The target is a transcriptional regulator from Halobacteria, or possibly one domain of it: MDSDAERTLLAVLRDREATTVTTLAETLDAHPITIDRRCYELQRDGYIRQPSKGVYAITDAGEDRLETHVNEG

The starting binder is a nanobody, numbered sequentially along its chain: DVQLVESGGGSVQAGGSLRLSCAASGRTSSINAMAWFRQAPGKEREFVVAILLSARVASYADSVKGRFTISVDNAKDTVYLQMNSLKPEDTAVYYCAAAEFFSRKSSGYGYWGLGTQVTVSS

Backbone model:
Amino acid sequence: MDSDAERTLLAVLRDREATTVTTLAETLDAHPITIDRRCYELQRDGYIRQPSKGVYAITDAGEDRLETHVNEG
Amino acid sequence: DVQLVESGGGSVQAGGSLRLSCAASGRTSSINAMAWFRQAPGKEREFVVAILLSARVASYADSVKGRFTISVDNAKDTVYLQMNSLKPEDTAVYYCAAAEFFSRKSSGYGYWGLGTQVTVSS
Repeated sequence: MDSDAERTLLAVLRDREATTVTTLAETLDAHPITIDRRCYELQRDGYIRQPSKGVYAITDAGEDRLETHVNEG
Repeated sequence: DVQLVESGGGSVQAGGSLRLSCAASGRTSSINAMAWFRQAPGKEREFVVAILLSARVASYADSVKGRFTISVDNAKDTVYLQMNSLKPEDTAVYYCAAAEFFSRKSSGYGYWGLGTQVTVSS
């Protein structure tokens, strides 16, 4: 997942409470399969968590990661 | 409520540049996303770019990435769209949009400007 896609997804998750794959797909105008893949990668890296099936939320590590993106750019 | 006024549109030759502005006024305290959409004659309105103001994170359509840059003033009342390396395909009415939440879809935005025409001739 490229840096822009990661930054955008983390920013949207920070801006919302727990959010579904369907909502993320609509928000980012992307196929749900693409959102699933991106969320899997972010969860693997500890930047997001899944409090319930198909629902994602940003972690403290994800918020720190997002701040690094904003400061670089 | 919220009013959006675009400016900066005009005619240029291919390869040229334009800078669009969108000034927001009224009850803007709840606005946290601003975007540009465009519509060419006979086509559906298409996404160009949106910025999530709190994070200062922008997301661009693939067709404009690397050529267009969105920016925002310190008060976050005005957004700018710097359009470089313009192509005839960029010819459209450009609309500013605003909402509480970021979206890449036009249906995500509740406030809209009247649009500004950009014409790029070959």

All structures here are computed, and every change in binding is a prediction, not a measurement.

We begin in the binder's CDR3, with Phe101His and Phe102Asn. In this variant, predicted recognition of the target is much poorer. Phe101 lies against the target's Arg16, and Phe102 against its Thr8 and Val12. Smaller, polar side chains probably cover these surfaces less well, although the variant has no reliable pose to inspect. We keep the starting design.

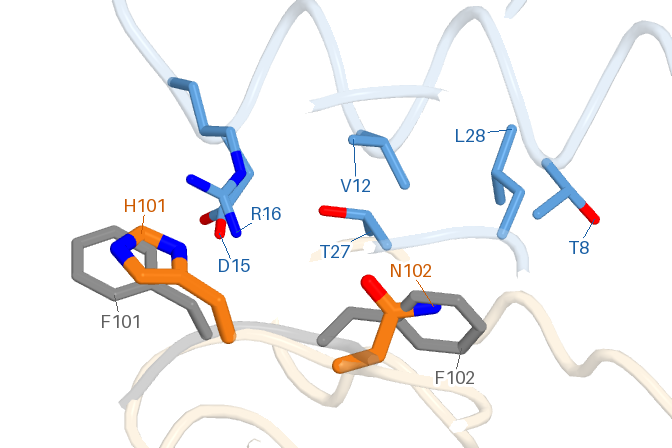
Phe101His and Phe102Asn, laid onto the earlier pose near target Thr8, Val12 and Arg16, with old side chains gray, new ones orange and target residues blue. In every panel, a dashed line is a polar contact in that particular model; the text goes by what most predictions agree on, which may be fewer bonds.

With Leu52Phe in CDR2 and Ser103Tyr in CDR3, the target is predicted to be engaged better than by the starting design. Leu52 rests on target Ala11 and Asp15; the larger phenylalanine covers Thr8, Ala11 and Val12. Ser103 only grazes the target, whereas tyrosine lies on its Thr27 and hydrogen-bonds to its Arg16. Filling this space seems to outweigh losses elsewhere, including the hydrogen bond from binder Asn32 to target Asp15. This becomes the running best.

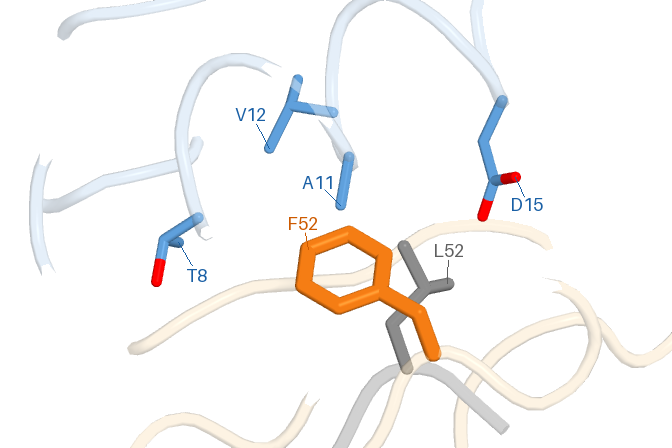
Leu52Phe beside target Thr8, Ala11, Val12 and Asp15.

Carrying Ser59Gln and Arg104Met, the binder is expected to attach far less firmly. Ser59, in CDR2, touches target Thr8. Arg104, in CDR3, rests on target Leu28 and makes a backbone-to-backbone hydrogen bond with Thr27. Methionine could in principle preserve both interactions, but the variant's placement is too uncertain to tell. Neither substitution stays.

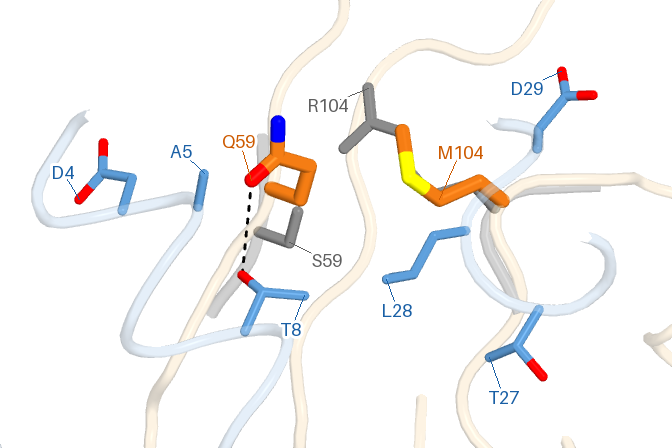
Ser59Gln and Arg104Met near target Thr8, Thr27 and Leu28.

In terms of predicted binding, Ser54Asp with Lys105Tyr is a long way backward. The binder's Ser54 merely brushes target Arg14, while Lys105 forms a salt bridge with target Asp29. Tyrosine cannot supply that positive charge, which may matter, though no dependable pose emerges.

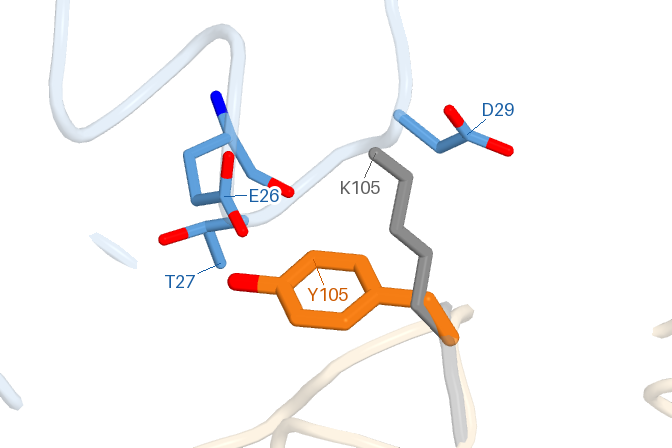
Lys105Tyr, laid onto the earlier pose near target Glu26, Thr27 and Asp29.

Introduced into the running best, Ser54Glu and Phe102Gln are a major predicted setback. An acid near target Arg14 looks reasonable, but this step also swaps the ring on target Thr8 for a polar amide. The complex is unresolved, so losing that nonpolar cover is only a possible cause.

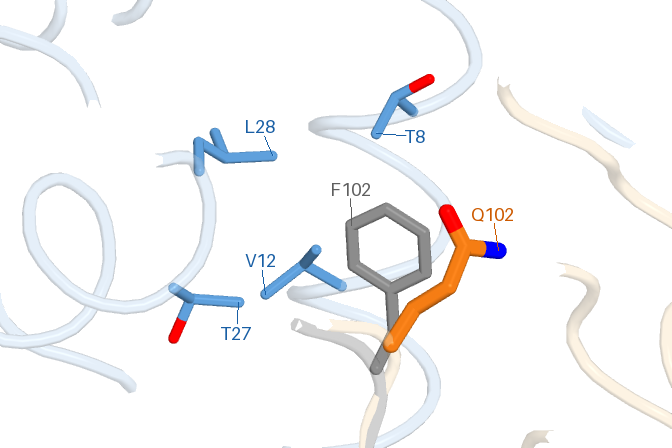
Phe102Gln, laid onto the earlier pose near target Thr8 and Val12.

Asn32Ser, in CDR1, and Phe101Arg together improve predicted binding. Asn32 has only a glancing contact with target Asp15 by now, and serine makes no lasting contact. Phe101 lies across target Asp15 and Arg16; arginine still leans on Arg16 and adds a salt bridge to Asp15. That pairing plausibly outweighs the nearby like charge, although the substitutions are not tested separately. Elsewhere, binder Phe102 regains target Val12 and Phe52 shifts from target Thr8 toward Asp15, while Lys105 loses its salt bridge. Both substitutions carry forward.

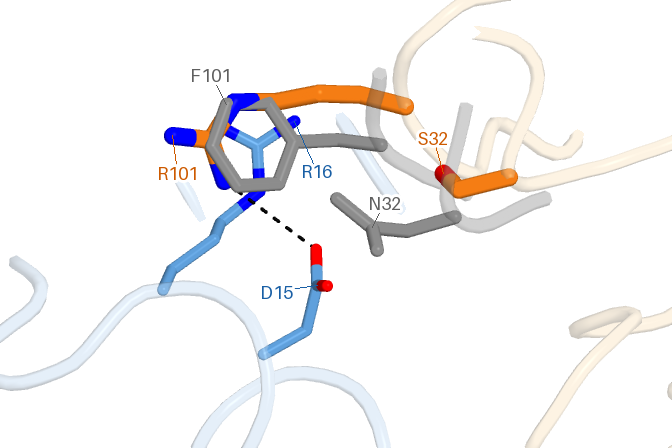
Asn32Ser and Phe101Arg with target Asp15 and Arg16.

In the Ala58Leu, Arg104Ser variant, modelled recognition is much poorer. Ala58 sits at the edge of target Arg7 and Thr8. Arg104 at this point both lies on target Leu28 and hydrogen-bonds to its backbone. Serine may be too short for that, or leucine too bulky at 58; the uncertain pose cannot distinguish these.

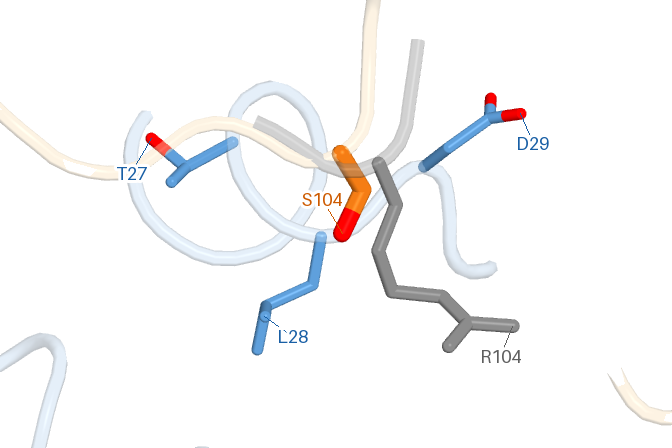
Arg104Ser near target Thr27, Leu28 and Asp29.

With Ala55Met and Lys105Pro in place, predicted engagement is far worse than with the running best. Ala55, in CDR2, scarcely reaches target Arg14, while Lys105 lies along target Glu26 and Asp29. Proline removes the charge and constrains the backbone right beside Arg104, which could distort the loop. We have no trustworthy structure to check.

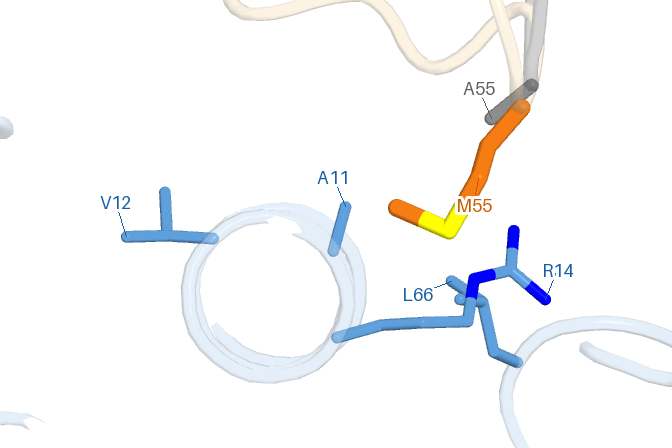
Ala55Met, laid onto the earlier pose near target Ala11, Val12 and Arg14.

Carrying Phe102Tyr and Tyr103Phe, the binder should, by prediction, attach much less firmly. In effect, a hydroxyl moves to the neighboring ring. Tyr102 keeps target Thr8 and Val12, adds Thr27 and gains a hydrogen bond involving backbone with Arg16. Phe103 stays on target Thr27 but loses tyrosine's hydrogen bond to Arg16. The contacts alone hardly explain so large a drop, though the hydroxyl's position may matter.

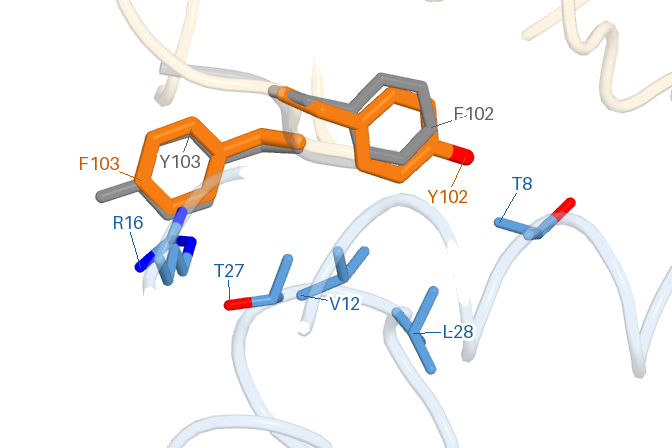
Phe102Tyr and Tyr103Phe among target Thr8, Val12, Arg16 and Thr27.

For computed binding, Phe52Leu with Tyr103Ser is a large move backward. This step restores the starting residues at both positions. Leucine keeps target Ala11 and Asp15 but lets go of Val12, and serine gives up the Arg16 hydrogen bond and most of the contact with Thr27. So the aromatic pair still matters with Arg101 present, and we retain it.

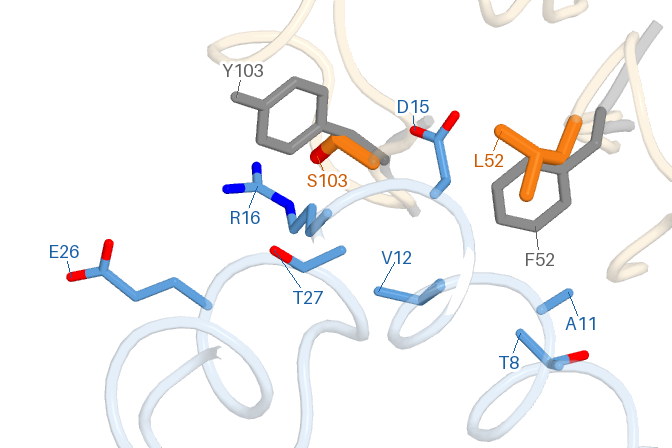
Phe52Leu and Tyr103Ser near target Ala11, Val12, Asp15, Arg16 and Thr27.

Introduced together, Ala55Ser and Arg104Phe are a severe setback for predicted binding. Serine, like alanine, hardly touches the target. Phe104 keeps the backbone bond to target Thr27, stays on Leu28 and reaches Thr8, but loses the hydrogen bond to Leu28's backbone. Meanwhile binder Ser59 leaves target Thr8 and Phe102 leaves Val12, so the new ring may be unsettling its neighbors.

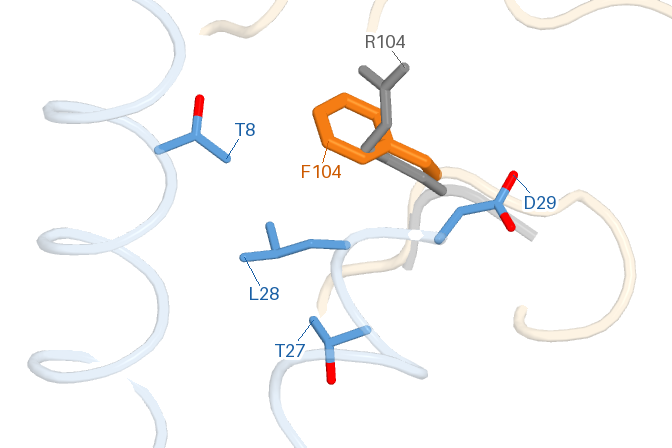
Arg104Phe among target Thr8, Thr27, Leu28 and Asp29.

Phe102Leu and Arg104Tyr sharply weaken predicted binding. Leucine offers less surface to target Thr8 and Val12, and tyrosine puts a rigid ring where flexible arginine meets target Leu28. The pose is doubtful, but staying hydrophobic at 102 is evidently not enough in this pairing.

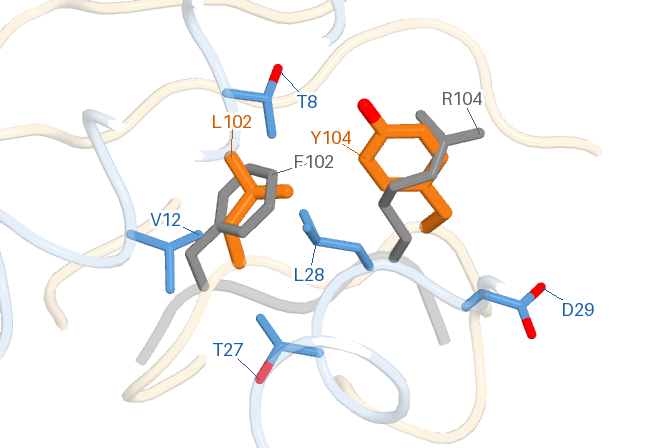
Phe102Leu and Arg104Tyr near target Thr8, Val12, Thr27 and Leu28.

In the Ser59Arg, Tyr103Ile variant, recognition is predicted to be far poorer. Isoleucine has no hydroxyl to offer target Arg16, and arginine may crowd target Thr8, where a small serine fits. Both remain guesses, as the binder finds no convincing position.

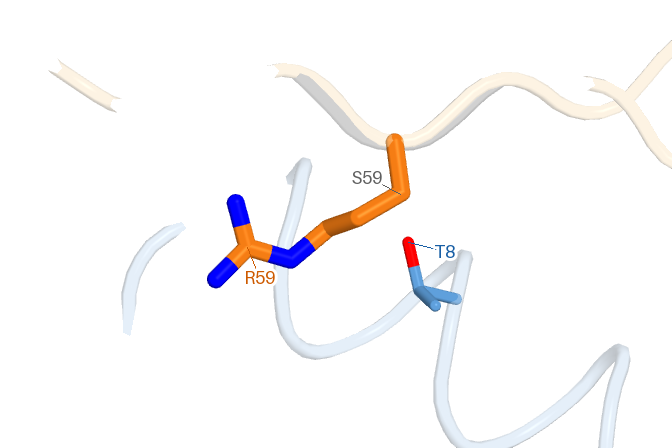
Ser59Arg, laid onto the earlier pose beside target Thr8.

With Ala58Thr and Arg104Asn, the modelled target is engaged much worse than by the running best. Threonine adds a branch near target Arg7 and Thr8, and asparagine lacks arginine's reach along target Leu28. The new contacts cannot be read reliably.

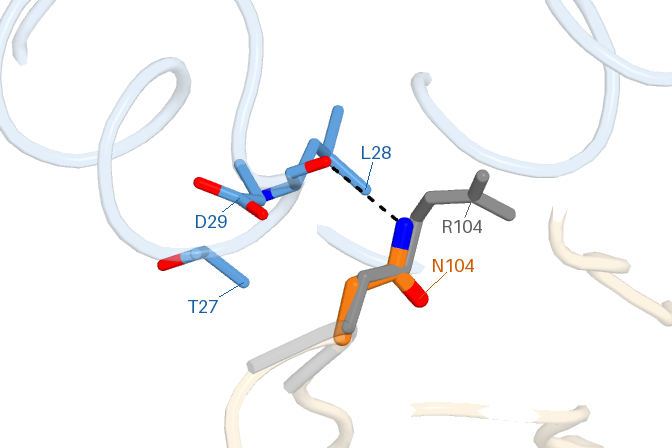
Arg104Asn near target Thr27, Leu28 and Asp29.

Carrying Ser59Arg and Arg104Gln, the binder is predicted to hold far less firmly. Glutamine is longer than asparagine but also uncharged, facing target Leu28 and the acidic Asp29. Since arginine again replaces the serine on target Thr8, and the placement is uncertain, either substitution could be responsible.

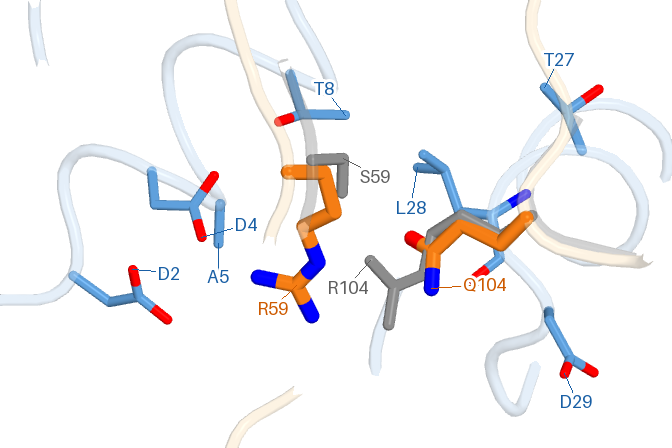
Ser59Arg and Arg104Gln near target Thr8, Thr27, Leu28 and Asp29.

In terms of expected binding, Arg101Thr with Arg104Leu falls far behind the running best. Threonine cannot form the salt bridge to target Asp15, and leucine's side chain cannot hydrogen-bond to target Leu28. Removing both positive charges probably suits this acidic target poorly, though no clear pose shows how.

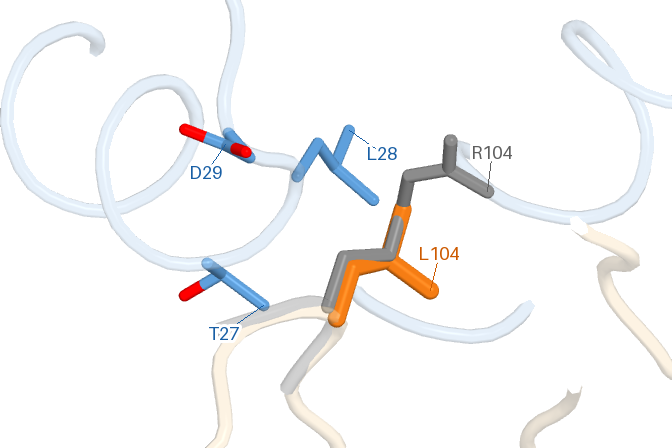
Arg104Leu near target Thr27, Leu28 and Asp29.

Introduced into CDR2, Ala55Met and Val57Ile are an improvement for predicted binding. Where alanine only skims target Arg14, methionine settles on Ala11 and Asp15. Isoleucine keeps valine's contacts with target Arg7 and Ala11 and extends to Leu66. Both appear to fill out a nonpolar patch, even as binder Arg104 loses its hydrogen bond to target Leu28. Met55's presence here also suggests that proline was the trouble in its earlier pairing. We adopt both.

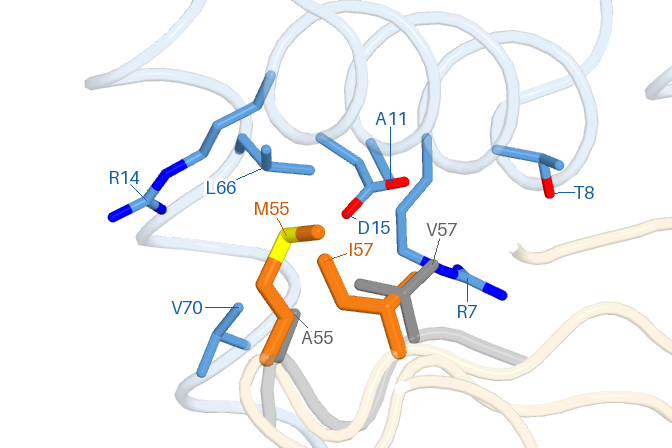
Ala55Met and Val57Ile against target Arg7, Ala11, Asp15 and Leu66.

Tyr103Asp and Arg104Gln greatly weaken modelled binding. Gln104 reproduces arginine's backbone bond to target Thr27 and its contact with Leu28. Asp103, however, loses the hydrogen bond to target Arg16 and only grazes Glu26 and Thr27. The visible damage is at 103, though the lost charge at 104 may contribute.

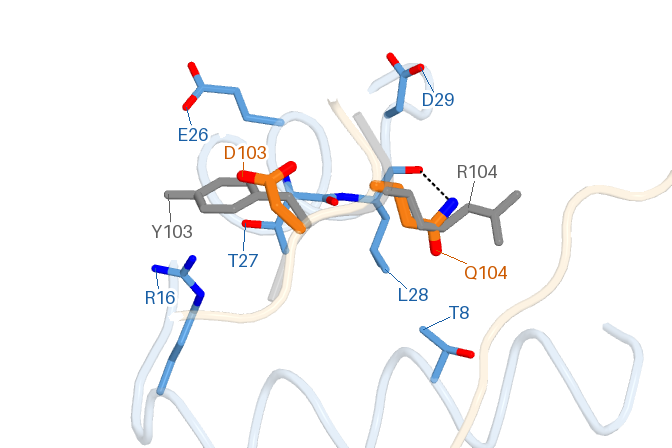
Tyr103Asp and Arg104Gln near target Arg16, Glu26, Thr27 and Leu28.

In the Phe102Asp, Lys105Phe variant, computed recognition is much poorer. Aspartate puts a charge where a ring covers target Thr8 and Val12, while phenylalanine removes the positive charge beside target Glu26 and Asp29. Both look mismatched, and no credible pose results.

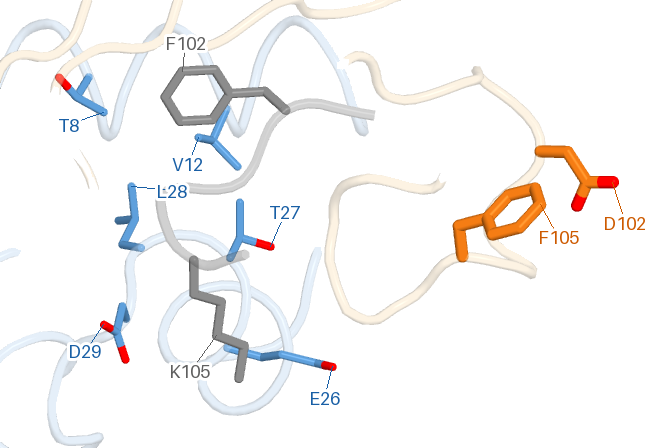
Phe102Asp and Lys105Phe, laid onto the earlier pose near target Thr8, Val12, Glu26 and Asp29.

The best design overall therefore carries Asn32Ser, Leu52Phe, Ala55Met, Val57Ile, Phe101Arg and Ser103Tyr. It has a confidently modelled interface and is predicted to bind far better than the start: DVQLVESGGGSVQAGGSLRLSCAASGRTSSISAMAWFRQAPGKEREFVVAIFLSMRIASYADSVKGRFTISVDNAKDTVYLQMNSLKPEDTAVYYCAAAERFYRKSSGYGYWGLGTQVTVSS

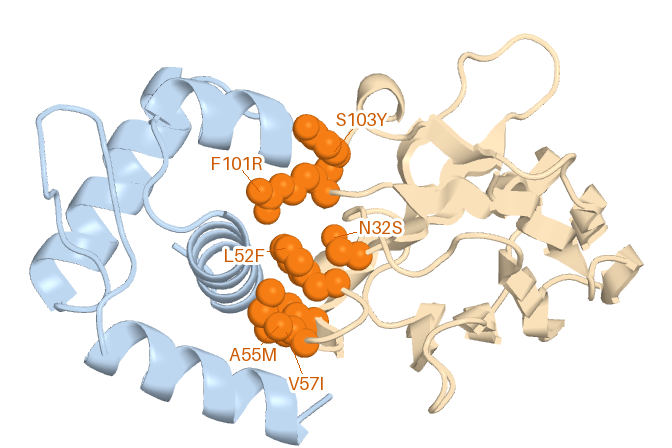
The final complex, with the target pale blue, the binder pale orange and side chains that differ from the start as orange spheres.

So what does this target want? The predictions favor generous nonpolar cover over the helical face bearing its Arg7, Thr8, Ala11 and Val12, out to Leu66. The binder supplies that with Phe52, Met55, Ile57 and Phe102. Beside them, its small Ser59 hydrogen-bonds to target Thr8, and framework Lys65 forms a salt bridge with target Asp4.

In CDR3, they favor arginine at 101 to pair with target Asp15, and tyrosine at 103 to lie on target Thr27 while hydrogen-bonding to Arg16. Arg104 should stay, resting on target Leu28 with its backbone bonded to Thr27, as should Lys105, beside the target's acidic Glu26 and Asp29.

The predictions disfavor smaller or more polar residues at 102, losing the tyrosine at 103, enlarging 59, acids at 54, and giving up the positive charges at 104 and 105. Because every substitution comes with a partner, these warnings are firmest where different pairings agree, as they do at 102, 103, 104 and 105.